# Reading a nanobody interface with the toxin HigB-2

The starting design was a nanobody (VHH) modelled against the bacterial toxin HigB-2, lying across helices from both ends of the target chain and a neighbouring loop.

Target sequence: MHFIETSVFTRRIVELLSDDEYRELQAYLFNFPDAGKLIPGSGGLRKLRWSIAGTGRRGGVRVIYYWVVQQDIILFLFAFRKNERADLTPEQIRALRQVVEKEYP

Starting nanobody: QLQLQESGPGLVKPSETLSLTCTVSGGSILRVYDFWGWIRQPPGKGLEWIGHIDADGRTYYEPSLENRVTISVDTSKNQFSLKLSSVTAADTAVYYCARLDFTKPSDHRGQGTLVTVSS

Predicted complex (target, then binder):
């Protein structure tokens, strides 16, 4: 399995998770790539609620990703803390879907 | 405060290229969490996302428009642009430029400019 990141995800994830915590997220999705709930109307984007035991305020991370089943790829699209903002706007979701459509038609 | 302003011809002949520029003021186009995009609304229809360019200069387009659309940035003028080639009457719409700020739950959009494709 390969993990690929958008630029907005790469910049955000280093603010949200340590390297060890990010490796745990990757290991989880390696075993359970469909764990994230499908976002309605997004064309297959998934939202995973990620918690790290004992982290307190850090436990509410949401990860937006796409699973490319045929190529066994997880494309990480964006991440945010649950308490920092509302969910992405429909326009933001559409823009992330365009990234998927370009890279994996 | 951030402002976006569309400019360009309001009338374009069929088969020609629609060309619009978005001028950004009150903020830099070089923000790392921003996508810069174009939306249109044909008469009597909903909003249609055309495409965007990210902070690294990568472009992403709606698949149905991909072969006709180009989005580019001029950082020296704090502007980005849309070119849509080989237009038909179906491309008549109000065109908006937009900033998608992934750090916030809301986005910025210009006032819109009507482009009519007619002979």

Nothing here was measured: the structures were predicted, and every judgement about binding was inferred from them. Numbering is sequential along each chain and follows no antibody scheme.

In the binder's CDR1, Y33 lay against target R11, R12 and F78 and hydrogen-bonded to E15. In CDR2, D56 formed a salt bridge with target R11, while binder H52 and Y60, along with framework W49, lined the target helix spanning E91 to K102. CDR3 set F102 against target F78, Q92 and L96 and used its backbone to hydrogen-bond with target R85 and Q92.

## Trial 1: A55I and Y61Q

Together, A55I and Y61Q gave a poorer predicted binder than the start. Both lay at the interface edge in CDR2, A55 grazing target R11 and Y61 grazing target Q98. The variant could not be placed reliably, and such light contacts did not explain the loss.

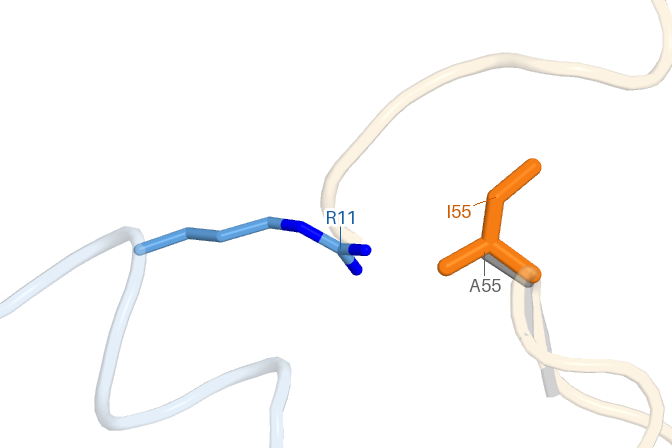
A55I beside target R11, with the old side chain in gray, the new one in orange and the target in blue. Each close-up shows one of several predicted models, with close polar atoms joined by dashes; the text follows the consensus of the predictions, so the two can differ.

## Trial 2: K104E and D107Y

Computed binding went down with K104E and D107Y in CDR3. The K104 backbone had bonded to target R85 and Q92, and D107 to target T89 and Q92. No dependable pose emerged. Tyrosine removed a negative charge near target E91, but may have been too bulky to preserve aspartate's hydrogen bonds; K104E could also have contributed.

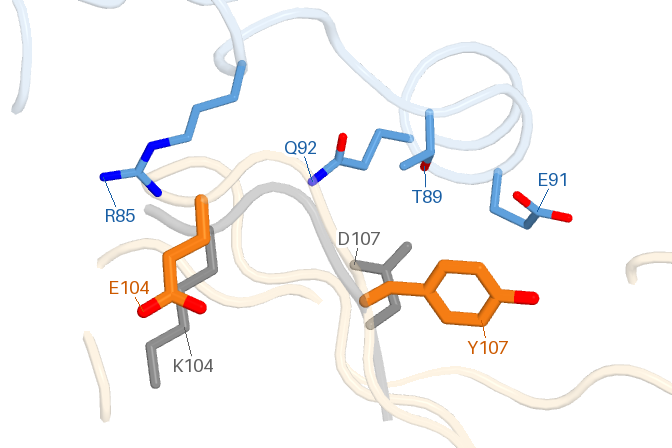
D107Y and K104E with target R85, T89, E91 and Q92.

## Trial 3: K104S and P105S

The predicted effect of K104S with P105S was positive, and this became the running best. S104 kept the backbone bonds to target R85 and Q92. Where P105 had only brushed target R85, A86 and T89, S105 hydrogen-bonded to the A86 backbone, something a proline side chain cannot do. Binder F102 also gained contact with target L88, suggesting that CDR3 had settled more closely against the loop.

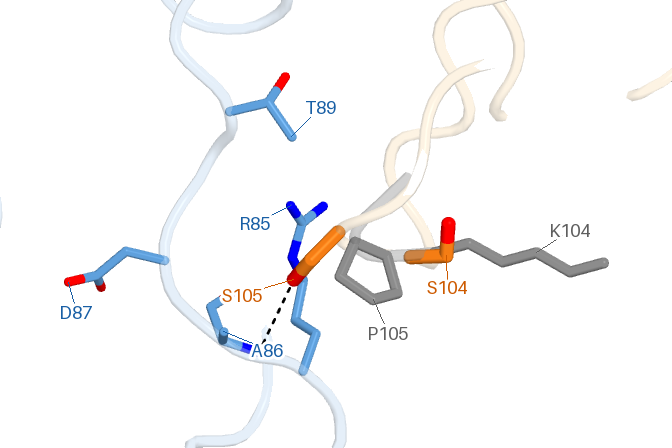
K104S and P105S beside target R85, A86, D87 and T89.

## Trial 4: V32Y, F35L, F102L and S105N

Combining V32Y, F35L, F102L and S105N was predicted to be advantageous, and all four were carried forward. In CDR1, Y32 rested on target R11 as valine had, while L35 only skimmed target A95, giving up phenylalanine's packing against V8, A95 and L96. In CDR3, L102 kept target F78, Q92 and the backbone bond to R85, but exchanged L88 and L96 for V8.

N105 bonded to the backbone of target D87 as well as A86. Its longer amide plausibly suited that loop better than a hydroxyl, though no single substitution could be credited.

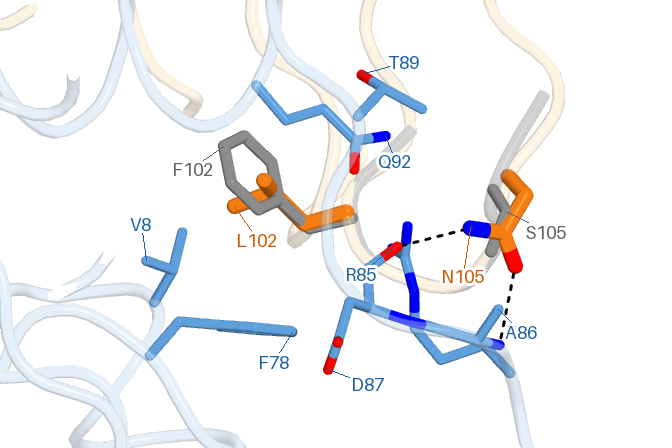
F102L and S105N among target V8, F78, R85, A86, D87 and Q92.

## Trial 5: S28P

S28P was predicted to be tolerated, with essentially no change, and was not kept. Neither residue at this CDR1 position made lasting contact with the target.

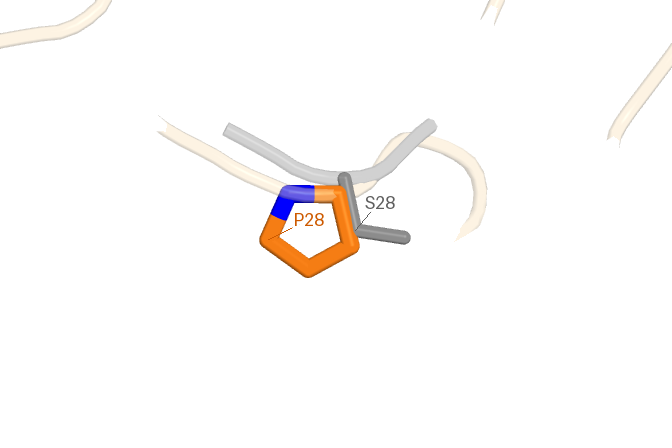
S28P, with no target residue near enough to draw.

## Trial 6: N105I

N105I was predicted to be severely damaging. Asparagine had bonded to the backbone of target A86 and D87, and the variant had no reliable placement. Isoleucine is similar in size but branched and nonpolar, so this lone substitution suggested that the amide's hydrogen bonds mattered.

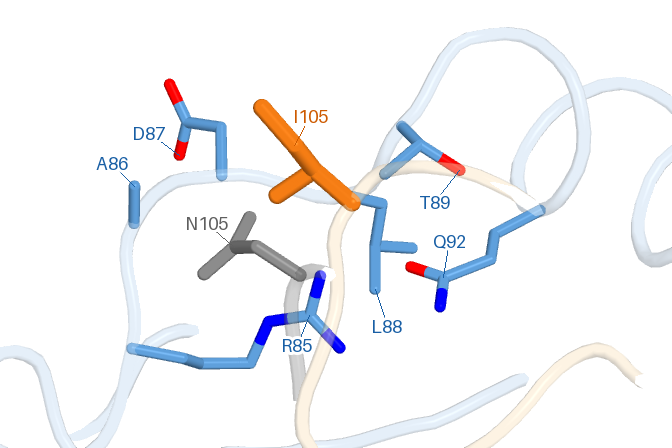
N105I laid onto the earlier design's pose, near target R85, A86, D87 and L88.

## Trial 7: L102F and N105D

With L102F and N105D, computed binding went down sharply. The pose became uncertain, leaving no clear replacement for L102's packing against target V8, F78 and Q92 or N105's bonds to the loop. Aspartate lacks asparagine's donor group and might be repelled by target D87, although the restored phenylalanine could have shared the blame.

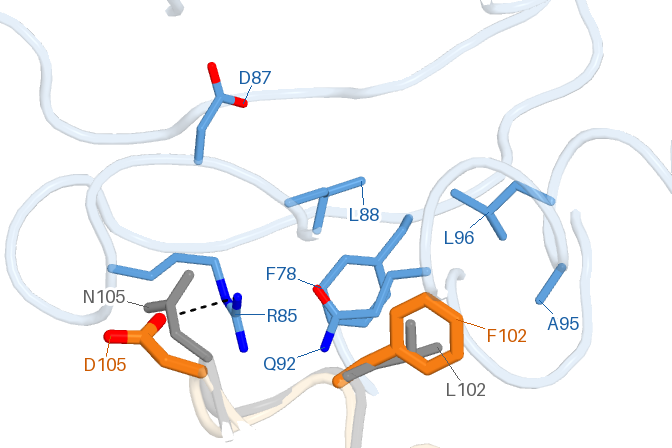
L102F and N105D with target F78, R85, D87, L88 and Q92.

## Trial 8: L35V and R58Y

L35V plus R58Y produced a much poorer predicted binder. L35 had made only glancing contact with target A95, and R58 in CDR2 had no stable partner. With no trustworthy model of the new complex, the contacts left this result unexplained.

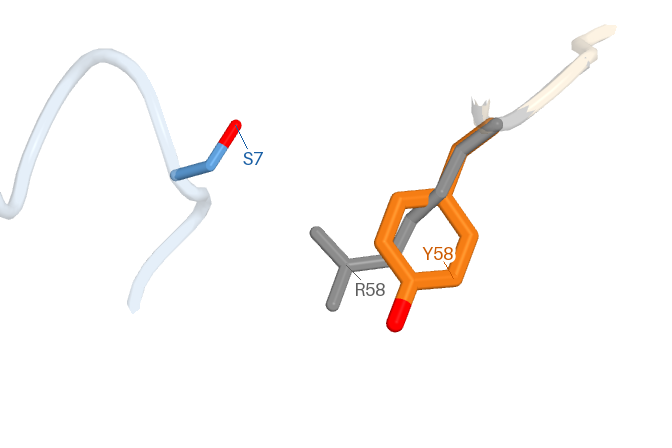
R58Y laid onto the earlier design's pose, near target S7.

## Trial 9: L35F, R58L, S104D and N105H

The variant carrying L35F, R58L, S104D and N105H was predicted to bind far more weakly. It found no convincing pose. Of the replaced residues, only S104 and N105 had held the target, through R85, A86, D87 and Q92. That made CDR3 the natural suspect, but trial 8 had shown that changing binder positions 35 and 58 could also be costly.

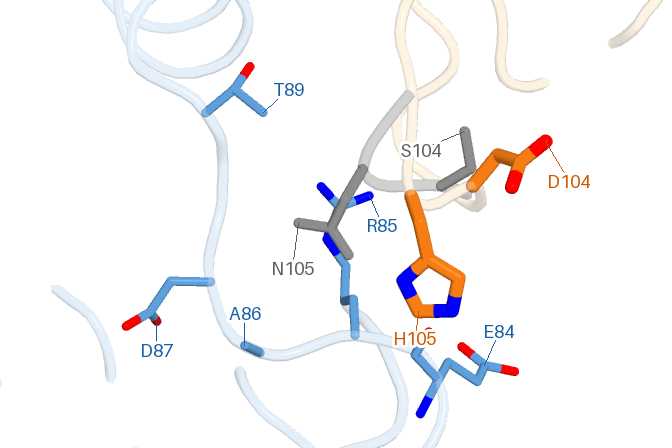
N105H and S104D beside target E84, R85, A86 and D87.

## Trial 10: L100K

On its own, L100K had a strongly negative predicted effect. This CDR3 leucine had lain against target E91 and Q92, and the lysine variant could not be positioned with confidence. A nearby glutamate does not guarantee a salt bridge: leucine probably covered the nonpolar stems of those side chains, where burying a charge would be expensive.

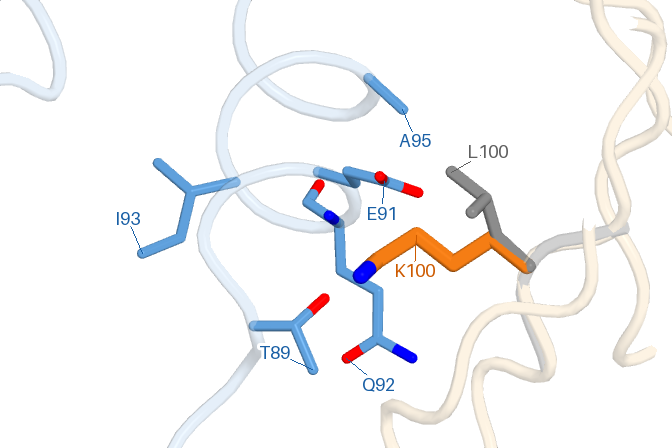
L100K laid onto the earlier design's pose, among target T89, E91, Q92 and A95.

## Trial 11: S104K and N105P

Restoring the original residues through S104K and N105P was predicted to be highly damaging. No reliable pose remained, and proline could not have supplied asparagine's bonds to target A86 and D87. The direction agreed with trial 3.

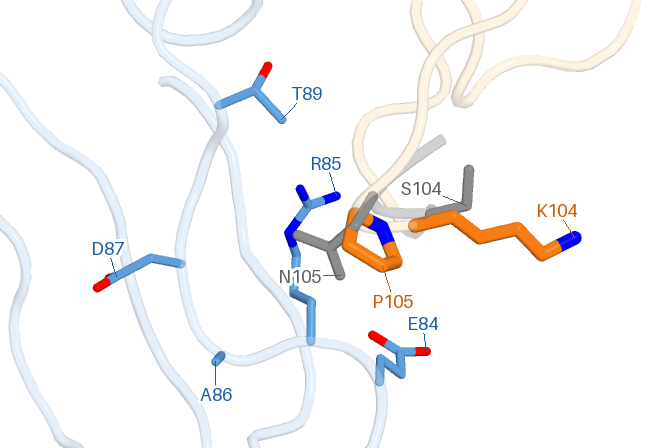
N105P and S104K near target R85, A86, D87 and T89.

## Trial 12: Y32T and Y33N

After Y32T and Y33N, the nanobody was predicted to bind more weakly. T32 still leaned on target R11. Y33 had nestled among target V8, R11, R12 and F78 and bonded to E15, whereas N33 scarcely reached V8. Binder N105 also lost its bond to target D87. The missing ring at position 33 seemed the likelier cause.

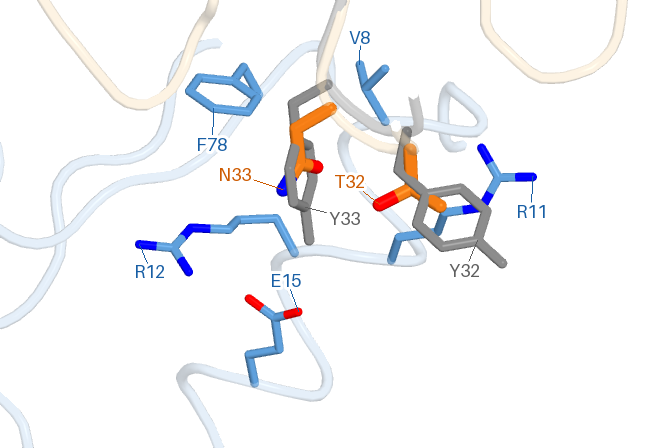
Y33N and Y32T with target V8, R11, R12, E15 and F78.

## Trial 13: W36L

Computed binding went up with W36L, which joined the running best. Neither tryptophan nor leucine at this CDR1 position touched the target consistently, so contacts did not account for the gain. An effect on the nanobody's internal packing was one possibility.

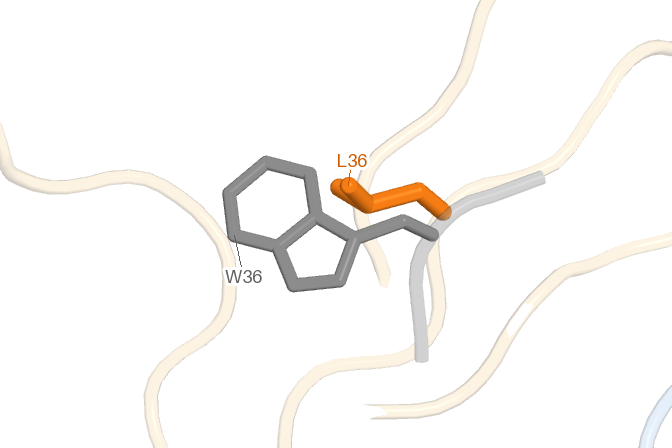
W36L, with no target residue within drawing distance.

## Trial 14: Y32W, Y33E, L100N and L102V

Y32W, Y33E, L100N and L102V together made a far poorer predicted binder. The old residues had covered target V8, R11, R12, F78, E91 and Q92, and the variant's placement was unresolved. Putting polar side chains at 33 and 100 while shortening 102 probably stripped packing from both CDR1 and CDR3.

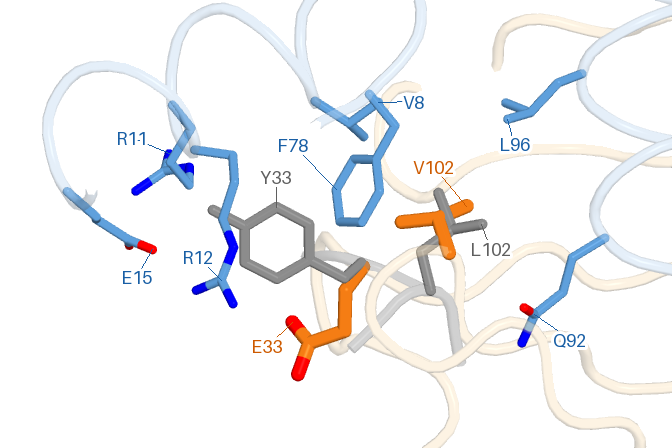
L102V and Y33E laid onto the earlier design's pose, near target V8, R12, E15, F78 and Q92.

## Trial 15: Y32V and G57R

With Y32V and G57R, the design was predicted to bind more tightly and became the running best. Valine met target R11 just as tyrosine had, so that contact needed no ring. Position 57 in CDR2 had no persistent target contact before or after, leaving the source of the gain unclear.

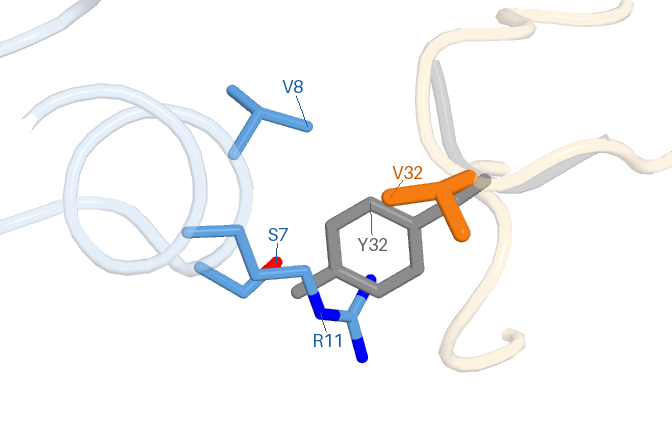
Y32V beside target S7, V8 and R11.

## Trial 16: Y33D, D34E, S104K and N105P

The predicted effect of Y33D, D34E, S104K and N105P was strongly negative. D33 merely grazed target V8, abandoning tyrosine's packing and its bonds to target E15 and the R12 backbone. Binder position 34 stayed out of steady contact. K104 kept the backbone bond to target Q92 but lost R85, and P105 only brushed the loop.

Elsewhere, binder H52 and E62 gained contacts with target Q98, and E62 a salt bridge with target R94, apparently too little to compensate.

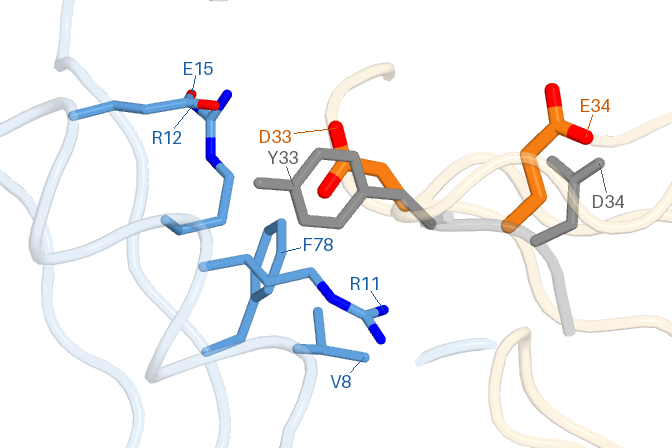
Y33D and D34E with target V8, R11, R12, E15 and F78.

## Trial 17: L102F and N105P

L102F with N105P sent computed binding steeply down. L102 had sat against target V8, F78 and Q92, and N105 had held A86 and D87; the new contacts could not be established. Both incoming residues had been accommodated in the starting design, so lost interactions seemed more plausible than an outright clash.

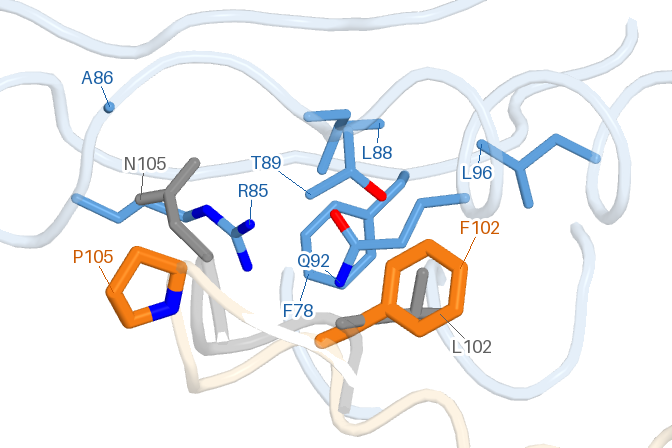
L102F and N105P among target F78, R85, A86, L88 and Q92.

## Trial 18: L35M and L102W

The pair L35M and L102W was predicted to be very damaging. M35, like leucine, touched the target only lightly. W102 reached target L88, A95 and L96 but left V8. Meanwhile, binder Y33 lost target F78 and its bond to the R12 backbone, and binder D107 lost its bond to target Q92. The large indole may have gained its contacts by displacing its neighbours.

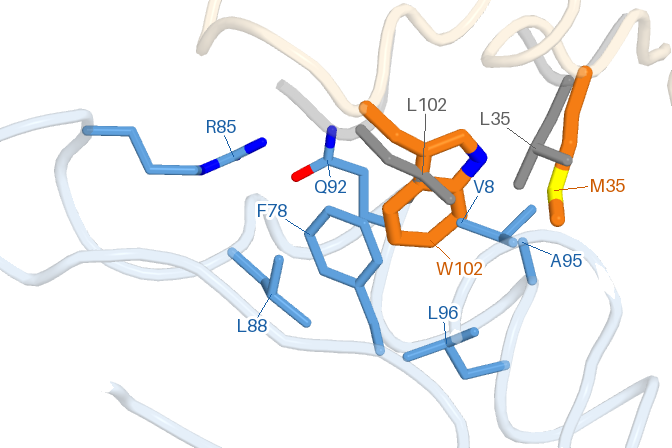
L102W and L35M with target V8, F78, L88, Q92, A95 and L96.

## Trial 19: Y33E and S104R

Y33E and S104R yielded a much poorer predicted binder. E33 retained only a faint touch on target V8 and formed no salt bridge with R11 or R12, perhaps because target E15 lay close by. R104 lost serine's backbone bonds to target R85 and Q92, and binder N105 let go of target A86.

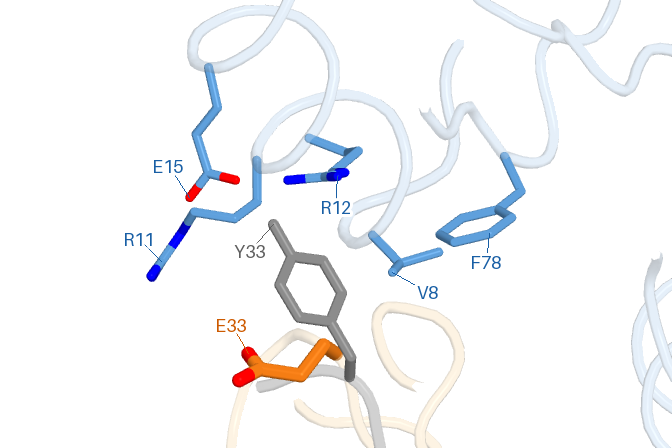
Y33E beside target V8, R11, R12, E15 and F78.

## What the predictions favored

The overall best came from trial 15 and was a far better predicted binder than the start. It carried F35L, W36L, G57R, F102L, K104S and P105N, with position 32 back at valine.

Final nanobody: QLQLQESGPGLVKPSETLSLTCTVSGGSILRVYDLLGWIRQPPGKGLEWIGHIDADRRTYYEPSLENRVTISVDTSKNQFSLKLSSVTAADTAVYYCARLDLTSNSDHRGQGTLVTVSS

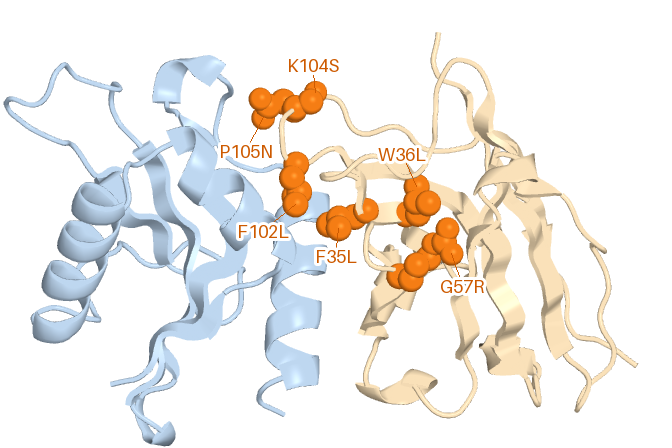
The final complex, with the target in pale blue, the binder in pale orange and side chains differing from the start as orange spheres.

The predictions favored tyrosine at binder position 33, packed among target V8, R11, R12 and F78 and bonded to E15. In CDR3 they favored leucine at 100 against target E91 and Q92, and asparagine at 105 for the backbone of target A86 and D87, both supported by single substitutions. Leucine at 102, a small serine at 104 and aspartate at 107 completed that surface, though these, like Y33, were only changed in combinations. Binder W49, H52, D56 and Y60 held the target helices in both the starting and final designs but were never varied.

The predictions argued against short polar or acidic residues at 33, lysine at 100 and replacing the amide at 105. Less directly, they disfavored aromatic bulk at 102 and charged side chains at 104. In these models, HigB-2 was best matched by an aromatic anchor in CDR1, moderately sized nonpolar packing in CDR3 and neutral hydrogen-bonding groups along its loop.